User: The target is phosphoribosylpyrophosphate synthetase from Oceanidesulfovibrio.

Target sequence: MATPAQDEFLDVNERLEDLGFYRYDTTRGTSAYVKMLGEDDPGRFVVVADTTGRNAPGGHSTPVLVATYGDELTATAVTEYPSLEAFLRRLEN

Starting minibinder: MSDLDLLALAKRLAYAFKLIRRYKIAKKKGEKPRISDEKFEENIELFYELAKVLRENVNPEEEFMKGILDVVDDAEKKLEKVLSN

Predicted structure:
């Protein structure tokens, strides 16, 4: 059977892309999911990463940081969720 | 400033570059740009401000931080070509 981690990674990626997030990677292995909140607006976006702040979550049980950015250089809001699934459930409401 | 903030600023810098380039392409084609002249200038200022902040806050000895600097250096090189044309 395919590894459970590979299956979950693909499922996480698909769910986030369906919600408008795309994966952003640096050339040195750092990643996060990013969703632009406004067309032609570099200052409004949401970033989802694990609690290290350096890696995209690879599973639904992965604790995540969700940071909202506005015109300031640092996040206007940062929320830690106990899992990616918890964050995704918040989006349904 | 957190590691997440640094990654986010690098993304914002890259996006500002995208808007600047798209403006220049539209002007070269004689088309109306999607952003105003004022927003174009604002994005140039934002780009260089972000580049400065990133260079000042990134530890060049860490591999993660080198990735951030690579983004900044590459984008600035491309921006200079765009602005000179």
């Amino acid at each position: 059977m395919a590894t459970p981690a590979q299956d979950e990674f693909l499922d996480v990626n698909e769910r986030l892309e369906d919600l408008g997030f795309y994966r952003y990677d640096t050339t040195r292995g750092t990643s996060a999911y990013v969703k632009m909140l406004g067309e032609d607006d570099p200052g409004r976006f949401v970033v989802v990463a694990d609690t290290t702040g350096r890696n995209a979550p690879g599973g639904h049980s992965t604790p995540v940081l969700v940071a909202t950015y506005g015109d300031e250089l640092t996040a206007t809001a940062v929320t830690e969720y106990p899992s990616l699934e918890a964050f995704l459930r918040r989006l349904e409401n | 400033m957190s590691d997440l903030d640094l990654l986010a600023l690098a993304k914002r810098l890259a996006y500002a570059f995208k808007l600047i380039r798209r403006y220049k392409i539209a002007k070269k084609k004689g088309e109306k740009p999607r952003i105003s002249d004022e927003k174009f200038e604002e994005n140039i200022e934002l780009f260089y401000e972000l580049a400065k902040v990133l260079r000042e806050n990134v530890n060049p000895e860490e591999e993660f931080m080198k990735g951030i600097l690579d983004v900044v250096d590459d984008a600035e090189k491309k921006l200079e070509k765009v602005l000179s044309n």

Expert: Every structure and binding outcome here is a prediction, with no measured affinity behind it.

User: What happens in the first step, with binder edits K66E, G67A and V71I?

Expert: Predicted affinity falls, so the starting design remains the current lead. In binder helix 3, Lys66 rests against target Arg28, while Gly67 and Val71 only graze the target. The variant has no reliable predicted placement, so contacts cannot explain the loss.

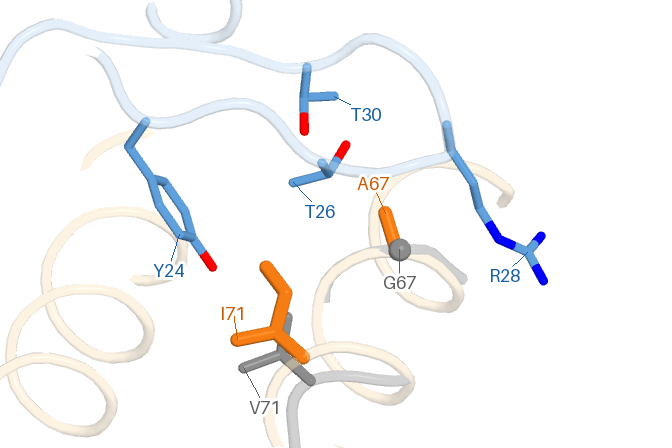
G67A and V71I near target Tyr24, Thr26, Arg28 and Thr30, with old side chains gray, new ones orange and target residues blue. Each close-up shows one of several predicted models, with close polar atoms joined by dashes; the text goes by what most predictions agree on, which may be fewer bonds.

User: What does A14S do?

Expert: It is predicted to stabilize the complex and is carried forward. Ala14 in binder helix 1 has no lasting target contact, whereas serine hydrogen-bonds to target Tyr24. Binder Asp5 also gains a bond to the backbone of target Ala75. The likely benefit is a polar partner for the tyrosine with very little added bulk.

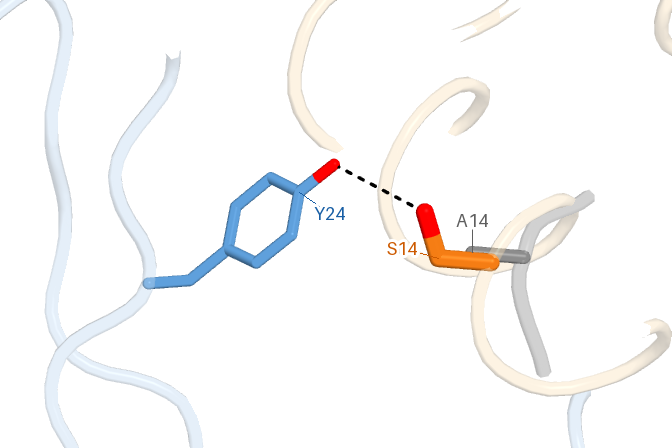
A14S beside target Tyr24.

User: How about K11V, L46A and F64E?

Expert: Predicted affinity rises sharply, and this becomes the current lead. Binder Val11 gives up lysine's hydrogen bond to target Tyr22, keeps target Tyr24 and Val34, and adds Phe45, a strand surface that plausibly suits a compact hydrophobe. Binder Glu64 forms a salt bridge with target Arg54, which phenylalanine only leaned on. Binder Ala46 loses leucine's contact with target Pro42. No single edit can take the credit.

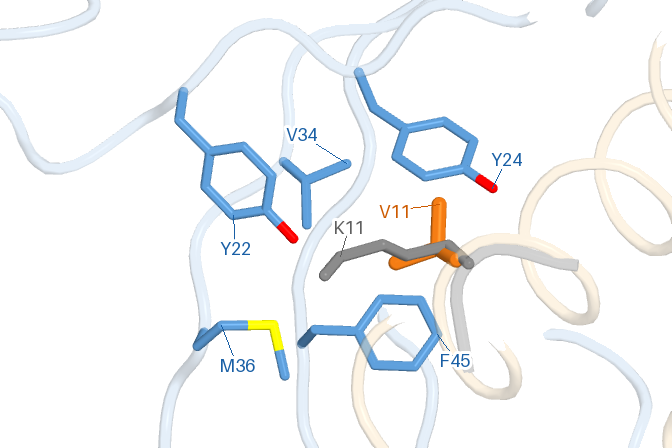
K11V among target Tyr22, Tyr24, Val34, Met36 and Phe45.

User: And L19K?

Expert: The design is less likely to bind, by the model, so leucine stays. Leu19 in binder helix 1 lies against target Asp40 and Pro42. Lysine trades these for a salt bridge to target Asp41, while binder Arg12 and Tyr15 lose packing on the same loop. The charge pair apparently fails to repay that lost fit.

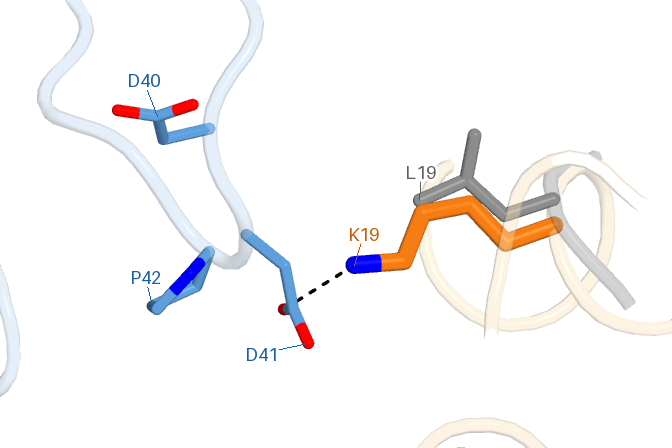
L19K beside target Asp40, Asp41 and Pro42.

User: What comes of A8P, M65R and G67Y?

Expert: They are predicted to be very harmful and are dropped. In the current lead, Ala8 nestles against target Phe45 and Tyr69, Met65 meets target Arg54, and Gly67 skims the surface. The variant cannot be placed with confidence. Proline may disrupt helix 1, and arginine may repel target Arg54, but both are inferences.

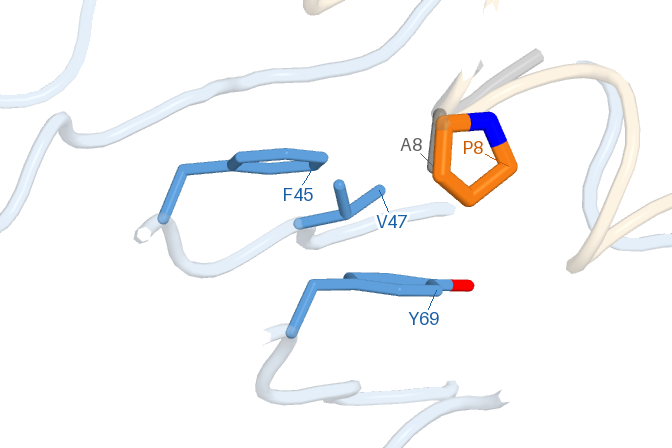
A8P near target Phe45, Val47 and Tyr69.

User: What about S14F, E64D and I68S?

Expert: Predicted affinity falls steeply, and the current lead stands. Binder Phe14 loses serine's hydrogen bond to target Tyr24. The shorter binder Asp64 loses the bridge to target Arg54 and, like binder Ser68, only brushes target Thr27 and Arg28. Binder Leu4 loses packing too, suggesting a shift of the whole binder.

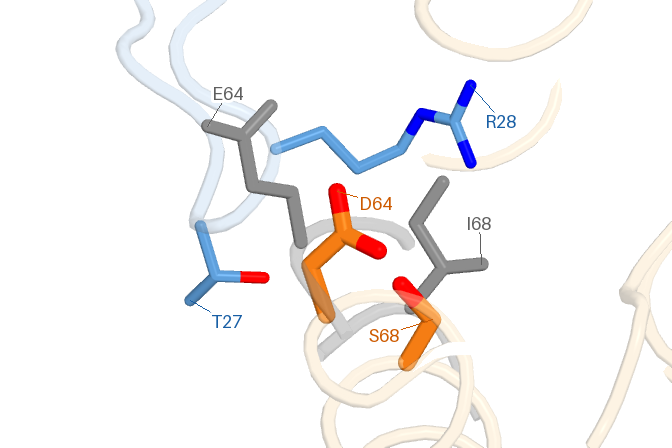
E64D and I68S near target Thr27 and Arg28, with the old binder laid onto the new pose.

User: How does D5S fare?

Expert: It is predicted to be harmless but brings no gain, so Asp5 stays. That binder residue hydrogen-bonds to target Tyr69 and the Ala75 backbone, whereas serine hardly reaches Tyr69. New contacts from binder Arg12 and Tyr15 may compensate, or the original bonds may be worth little in competition with water.

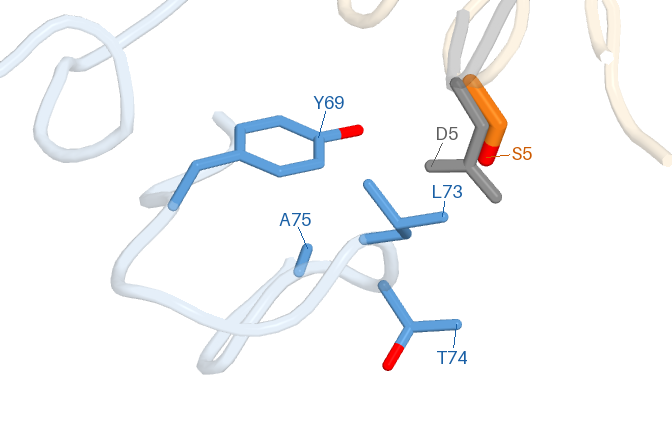
D5S near target Tyr69, Leu73, Thr74 and Ala75.

User: What if the step is D3E, L9S and R12I?

Expert: The set is predicted to destabilize the complex greatly and is not kept. Binder Glu3 preserves the bridge to target Arg54, but binder Ser9 loses most of leucine's contact with target Leu73. Binder Ile12 still meets target Pro42 and Phe45, yet cannot replace arginine's hydrogen bonds to the target backbone at Gly70 and Glu72. Both losses plausibly loosen the hold on that loop.

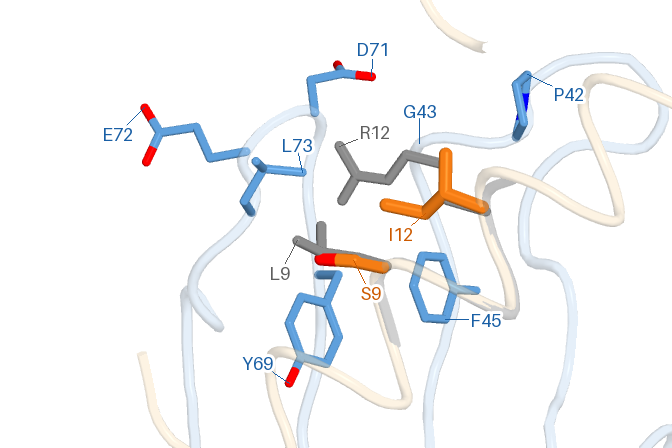
R12I and L9S near target Pro42, Phe45, Glu72 and Leu73.

User: And A8G, R12A and R34S?

Expert: These are predicted to be harmful, leaving the current lead in place. Binder Gly8 retains only faint contact with target Phe45 and Tyr69, and binder Ala12 lacks arginine's bonds to the target backbone. In the binder's loop, Ser34 forfeits salt bridges to target Glu39 and Asp40. Any of these losses could contribute.

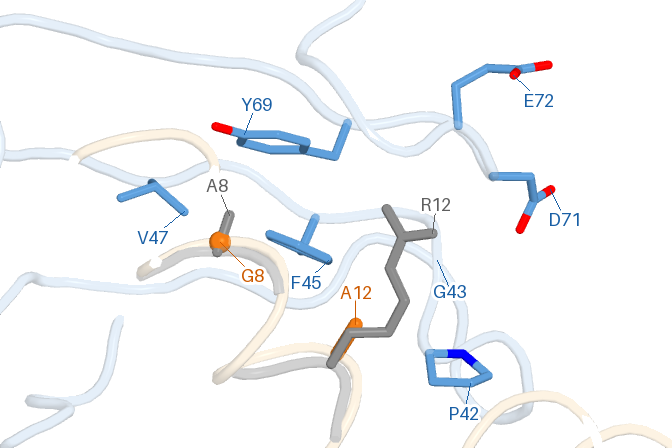
R12A and A8G near target Pro42, Phe45, Tyr69 and Glu72.

User: What does A8W do?

Expert: It makes the design far less likely to bind, by the model, so alanine stays. Tryptophan contacts target Val47 and Tyr69 in place of Phe45 and Tyr69, while binder Asp5 and Arg12 each lose a bond to the target backbone. The large ring probably keeps helix 1 from seating closely.

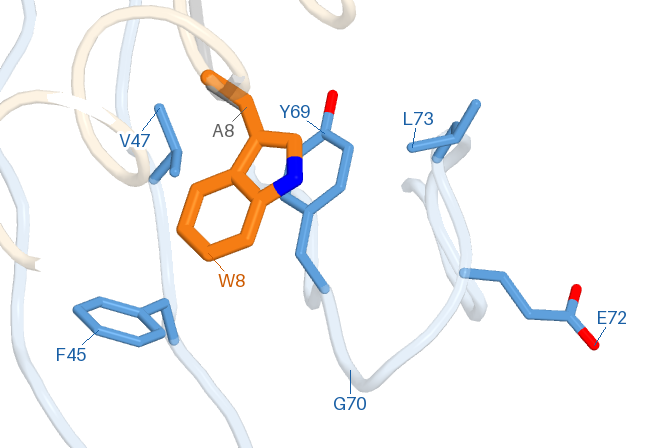
A8W among target Phe45, Val47, Tyr69 and Leu73.

User: How do L4I, L9K and V53L turn out?

Expert: Predicted affinity falls, and none is kept. Binder residue 4 moves from target Gly53 and Leu65 to Val47 and Ala67. Binder Lys9 keeps contact with target Leu73 and adds a bond to its backbone, but binder Leu53 scarcely reaches that leucine, which valine packed against. The altered packing may outweigh the new bond.

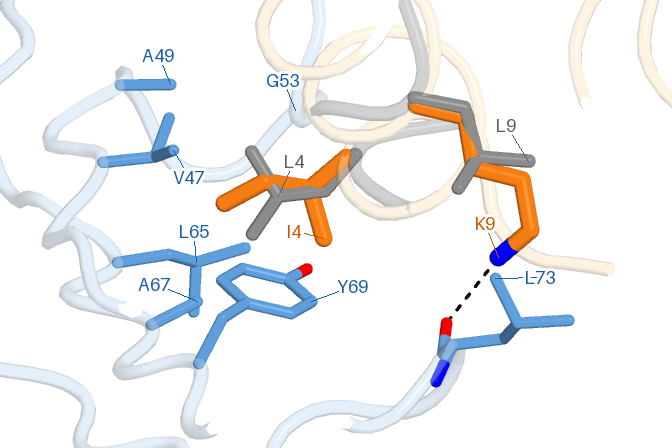
L4I and L9K near target Val47, Gly53, Leu65, Ala67 and Leu73.

User: What about L7F, A8L and K66T?

Expert: They are predicted to destabilize the complex severely and are discarded. In the current lead, Leu7 sits against target Tyr24 and Ser31, and Lys66 against target Arg28. No dependable arrangement emerges for the variant. Crowding at binder position 8 would agree with A8W, though this step does not isolate it.

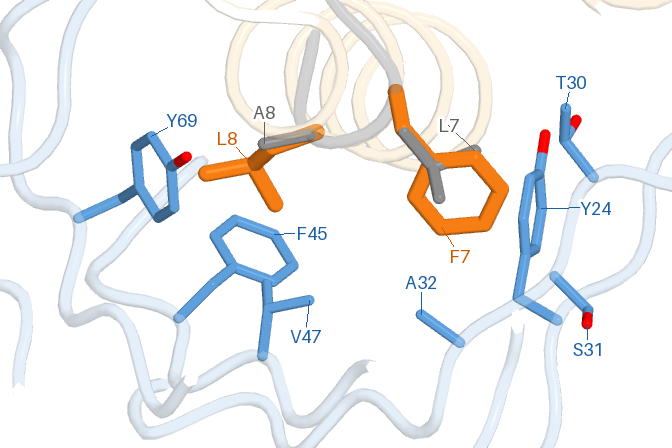
L7F and A8L near target Tyr24, Ser31, Phe45 and Tyr69.

User: And L7G, M65G and I68L?

Expert: By the model, this variant is much less likely to bind, so the current lead holds. Binder Gly7 loses leucine's packing on target Tyr24 and Ser31, and binder Gly65 loses target Arg54. Binder residue 68 stays peripheral. Besides removing contact surface, the glycines may weaken their helices.

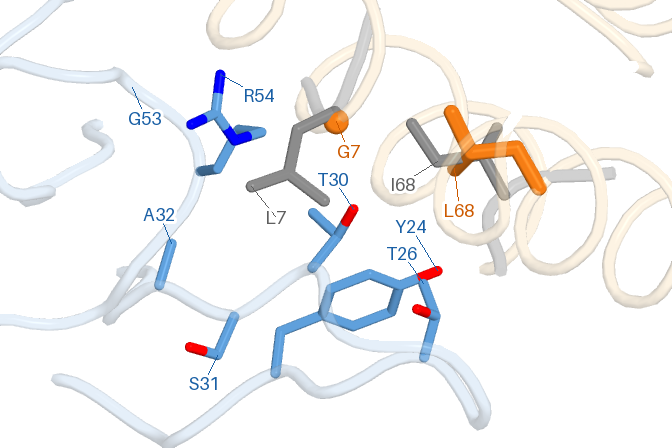
L7G and I68L near target Tyr24, Thr26, Thr30 and Ser31.

User: What happens with S14L?

Expert: It is predicted to be very harmful, and serine stays. Leucine still touches target Tyr24, but its side chain cannot hydrogen-bond, and binder Ala10 loses both its packing and its backbone bond to that tyrosine. Alongside the alanine and phenylalanine variants, this suggests that position 14 needs to be both small and polar.

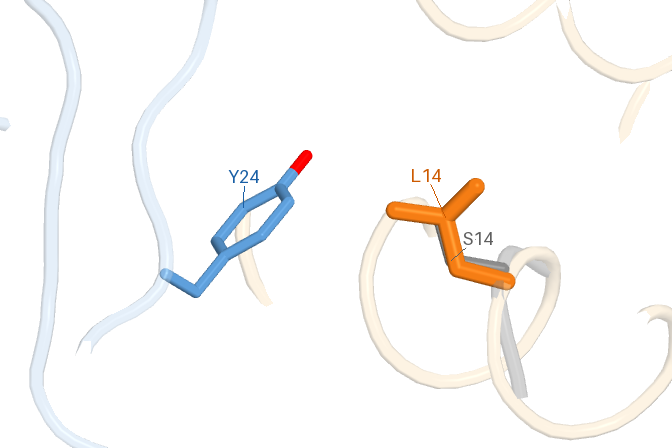
S14L beside target Tyr24.

User: How about V11L, E62S and E64W?

Expert: Together they are predicted to destabilize the complex, so they are left behind. Binder Leu11 meets the same target residues as valine. Binder Ser62 and Trp64 each give up a salt bridge to target Arg54, although tryptophan still lies against it. Lost charge pairing is the likeliest explanation.

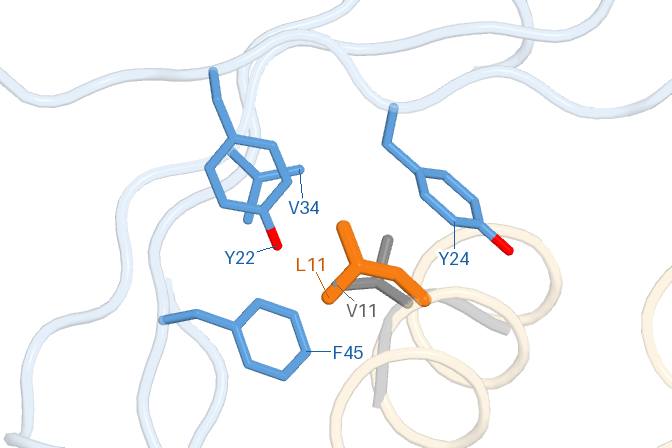
V11L among target Tyr22, Tyr24, Val34 and Phe45.

User: What do V11A, E64R and M65Y do?

Expert: Predicted affinity falls a long way, and the current lead is unchanged. Binder Ala11 keeps target Tyr24 but no longer reaches Val34 or Phe45. Binder Arg64 puts a positive charge beside target Arg54, and binder Tyr65 loses methionine's contact there. An underfilled patch and charge repulsion probably both matter.

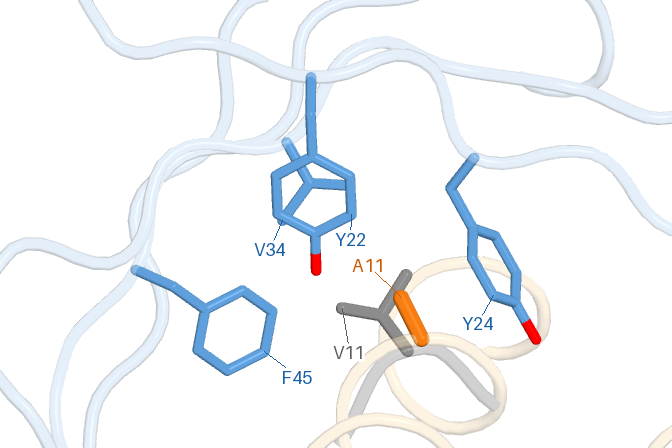
V11A among target Tyr22, Tyr24, Val34 and Phe45.

User: And D5V, M65S and V71Q?

Expert: This step is predicted to be highly harmful and is not adopted. In the current lead, Asp5 bonds to target Tyr69, Met65 contacts target Arg54, and Val71 contacts target Thr26. The variant's placement is too uncertain to read. Since D5S is tolerated, losing the aspartate alone seems an insufficient explanation.

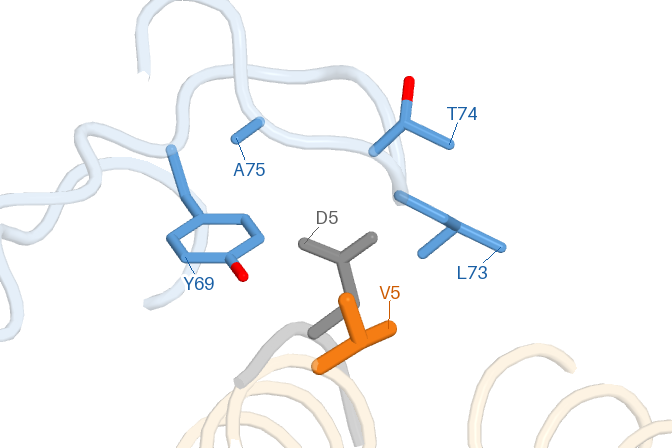
D5V near target Tyr69, Leu73, Thr74 and Ala75.

User: What comes of A46L, E62D and G67A?

Expert: The design is more likely to bind, by the model, and becomes the current lead. Leu46 in binder helix 2 regains target Pro42, binder Asp62 keeps the bridge to target Arg54, and binder Ala67 only skims the target. Binder Glu63 loses its bridge to target Arg28. Restored packing and alanine's preference for helices may help, but neither is isolated, and G67A also appears in the unfavorable first step.

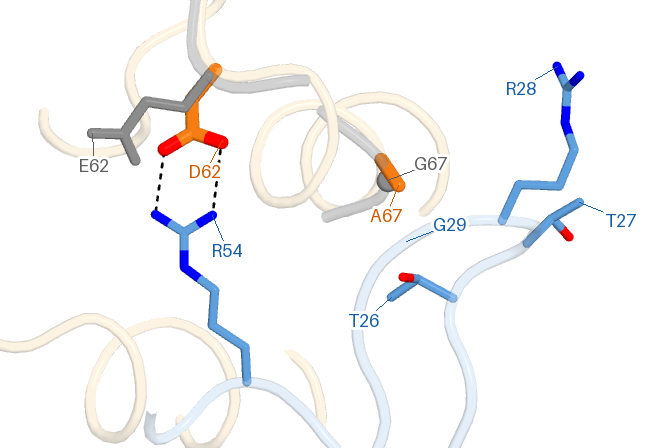
G67A and E62D near target Thr26, Thr27, Gly29 and Arg54.

User: How do A8M, Y15R and R34K fare?

Expert: Predicted affinity falls sharply, and they are dropped. Binder Met8 adds target Val34 and Val47 to alanine's contacts, but binder Leu4, Val11 and Arg12 each lose packing, which suggests crowding. Binder Arg15 bonds to the backbone of target Glu39 while losing tyrosine's contacts with target Asp40 and Asp41. Binder Lys34 keeps its charge but loses arginine's salt bridges.

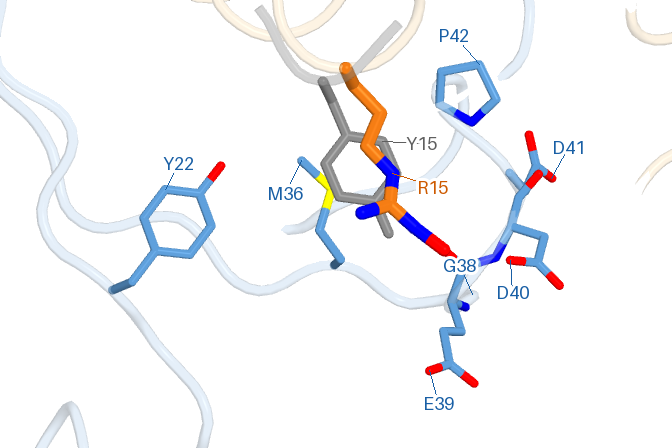
Y15R near target Met36, Glu39, Asp40, Asp41 and Pro42.

User: Which design is best overall?

Expert: The one carrying K11V, A14S, E62D, F64E and G67A, with Leu46 restored. By the model, it is far more likely to bind than the start, and its interface is predicted with confidence.

Final sequence: MSDLDLLALAVRLSYAFKLIRRYKIAKKKGEKPRISDEKFEENIELFYELAKVLRENVNPEDEEMKAILDVVDDAEKKLEKVLSN

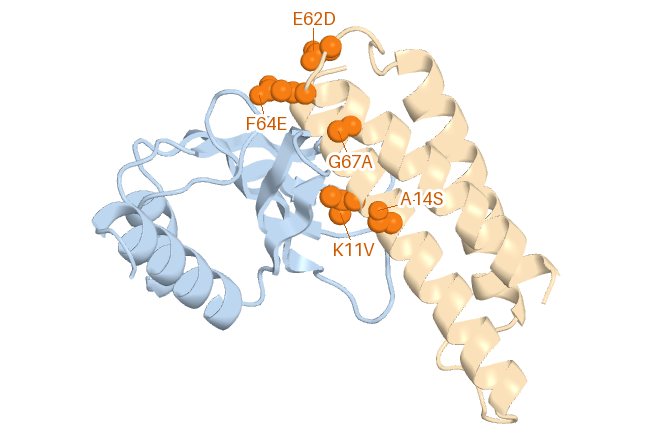
The whole final complex, with the target pale blue, the binder pale orange and side chains that differ from the start as orange spheres.

User: What does this target want from a binder?

Expert: The predictions favor a helix seated closely on the target's strands. On the binder, that means a small Ala8 against target Phe45 and Tyr69, and a small, polar Ser14 bonding to target Tyr24, both supported by single edits. Combined edits point to medium aliphatic side chains at binder positions 4, 7 and 11, and leucine at 9 against target Leu73.

Around that core, they favor binder Arg12 bonding to the target backbone at Gly70 and Glu72, and binder Tyr15, Leu19 and Leu46 covering target Pro42. They also favor complementary charges: binder Arg22 and Arg34 by the target's acidic Glu39 and Asp40 loop, and acids at binder positions 3, 62 and 64 around target Arg54, with binder Met65 alongside. Most of these are not isolated, and Arg22 is never varied. Binder position 5 tolerates serine.

The predictions argue against bulk at binder positions 8 and 14 and against trading Leu19's packing for a charge pair. Less directly, they disfavor glycine or proline on the contact face of helix 1, and positive charge beside target Arg54.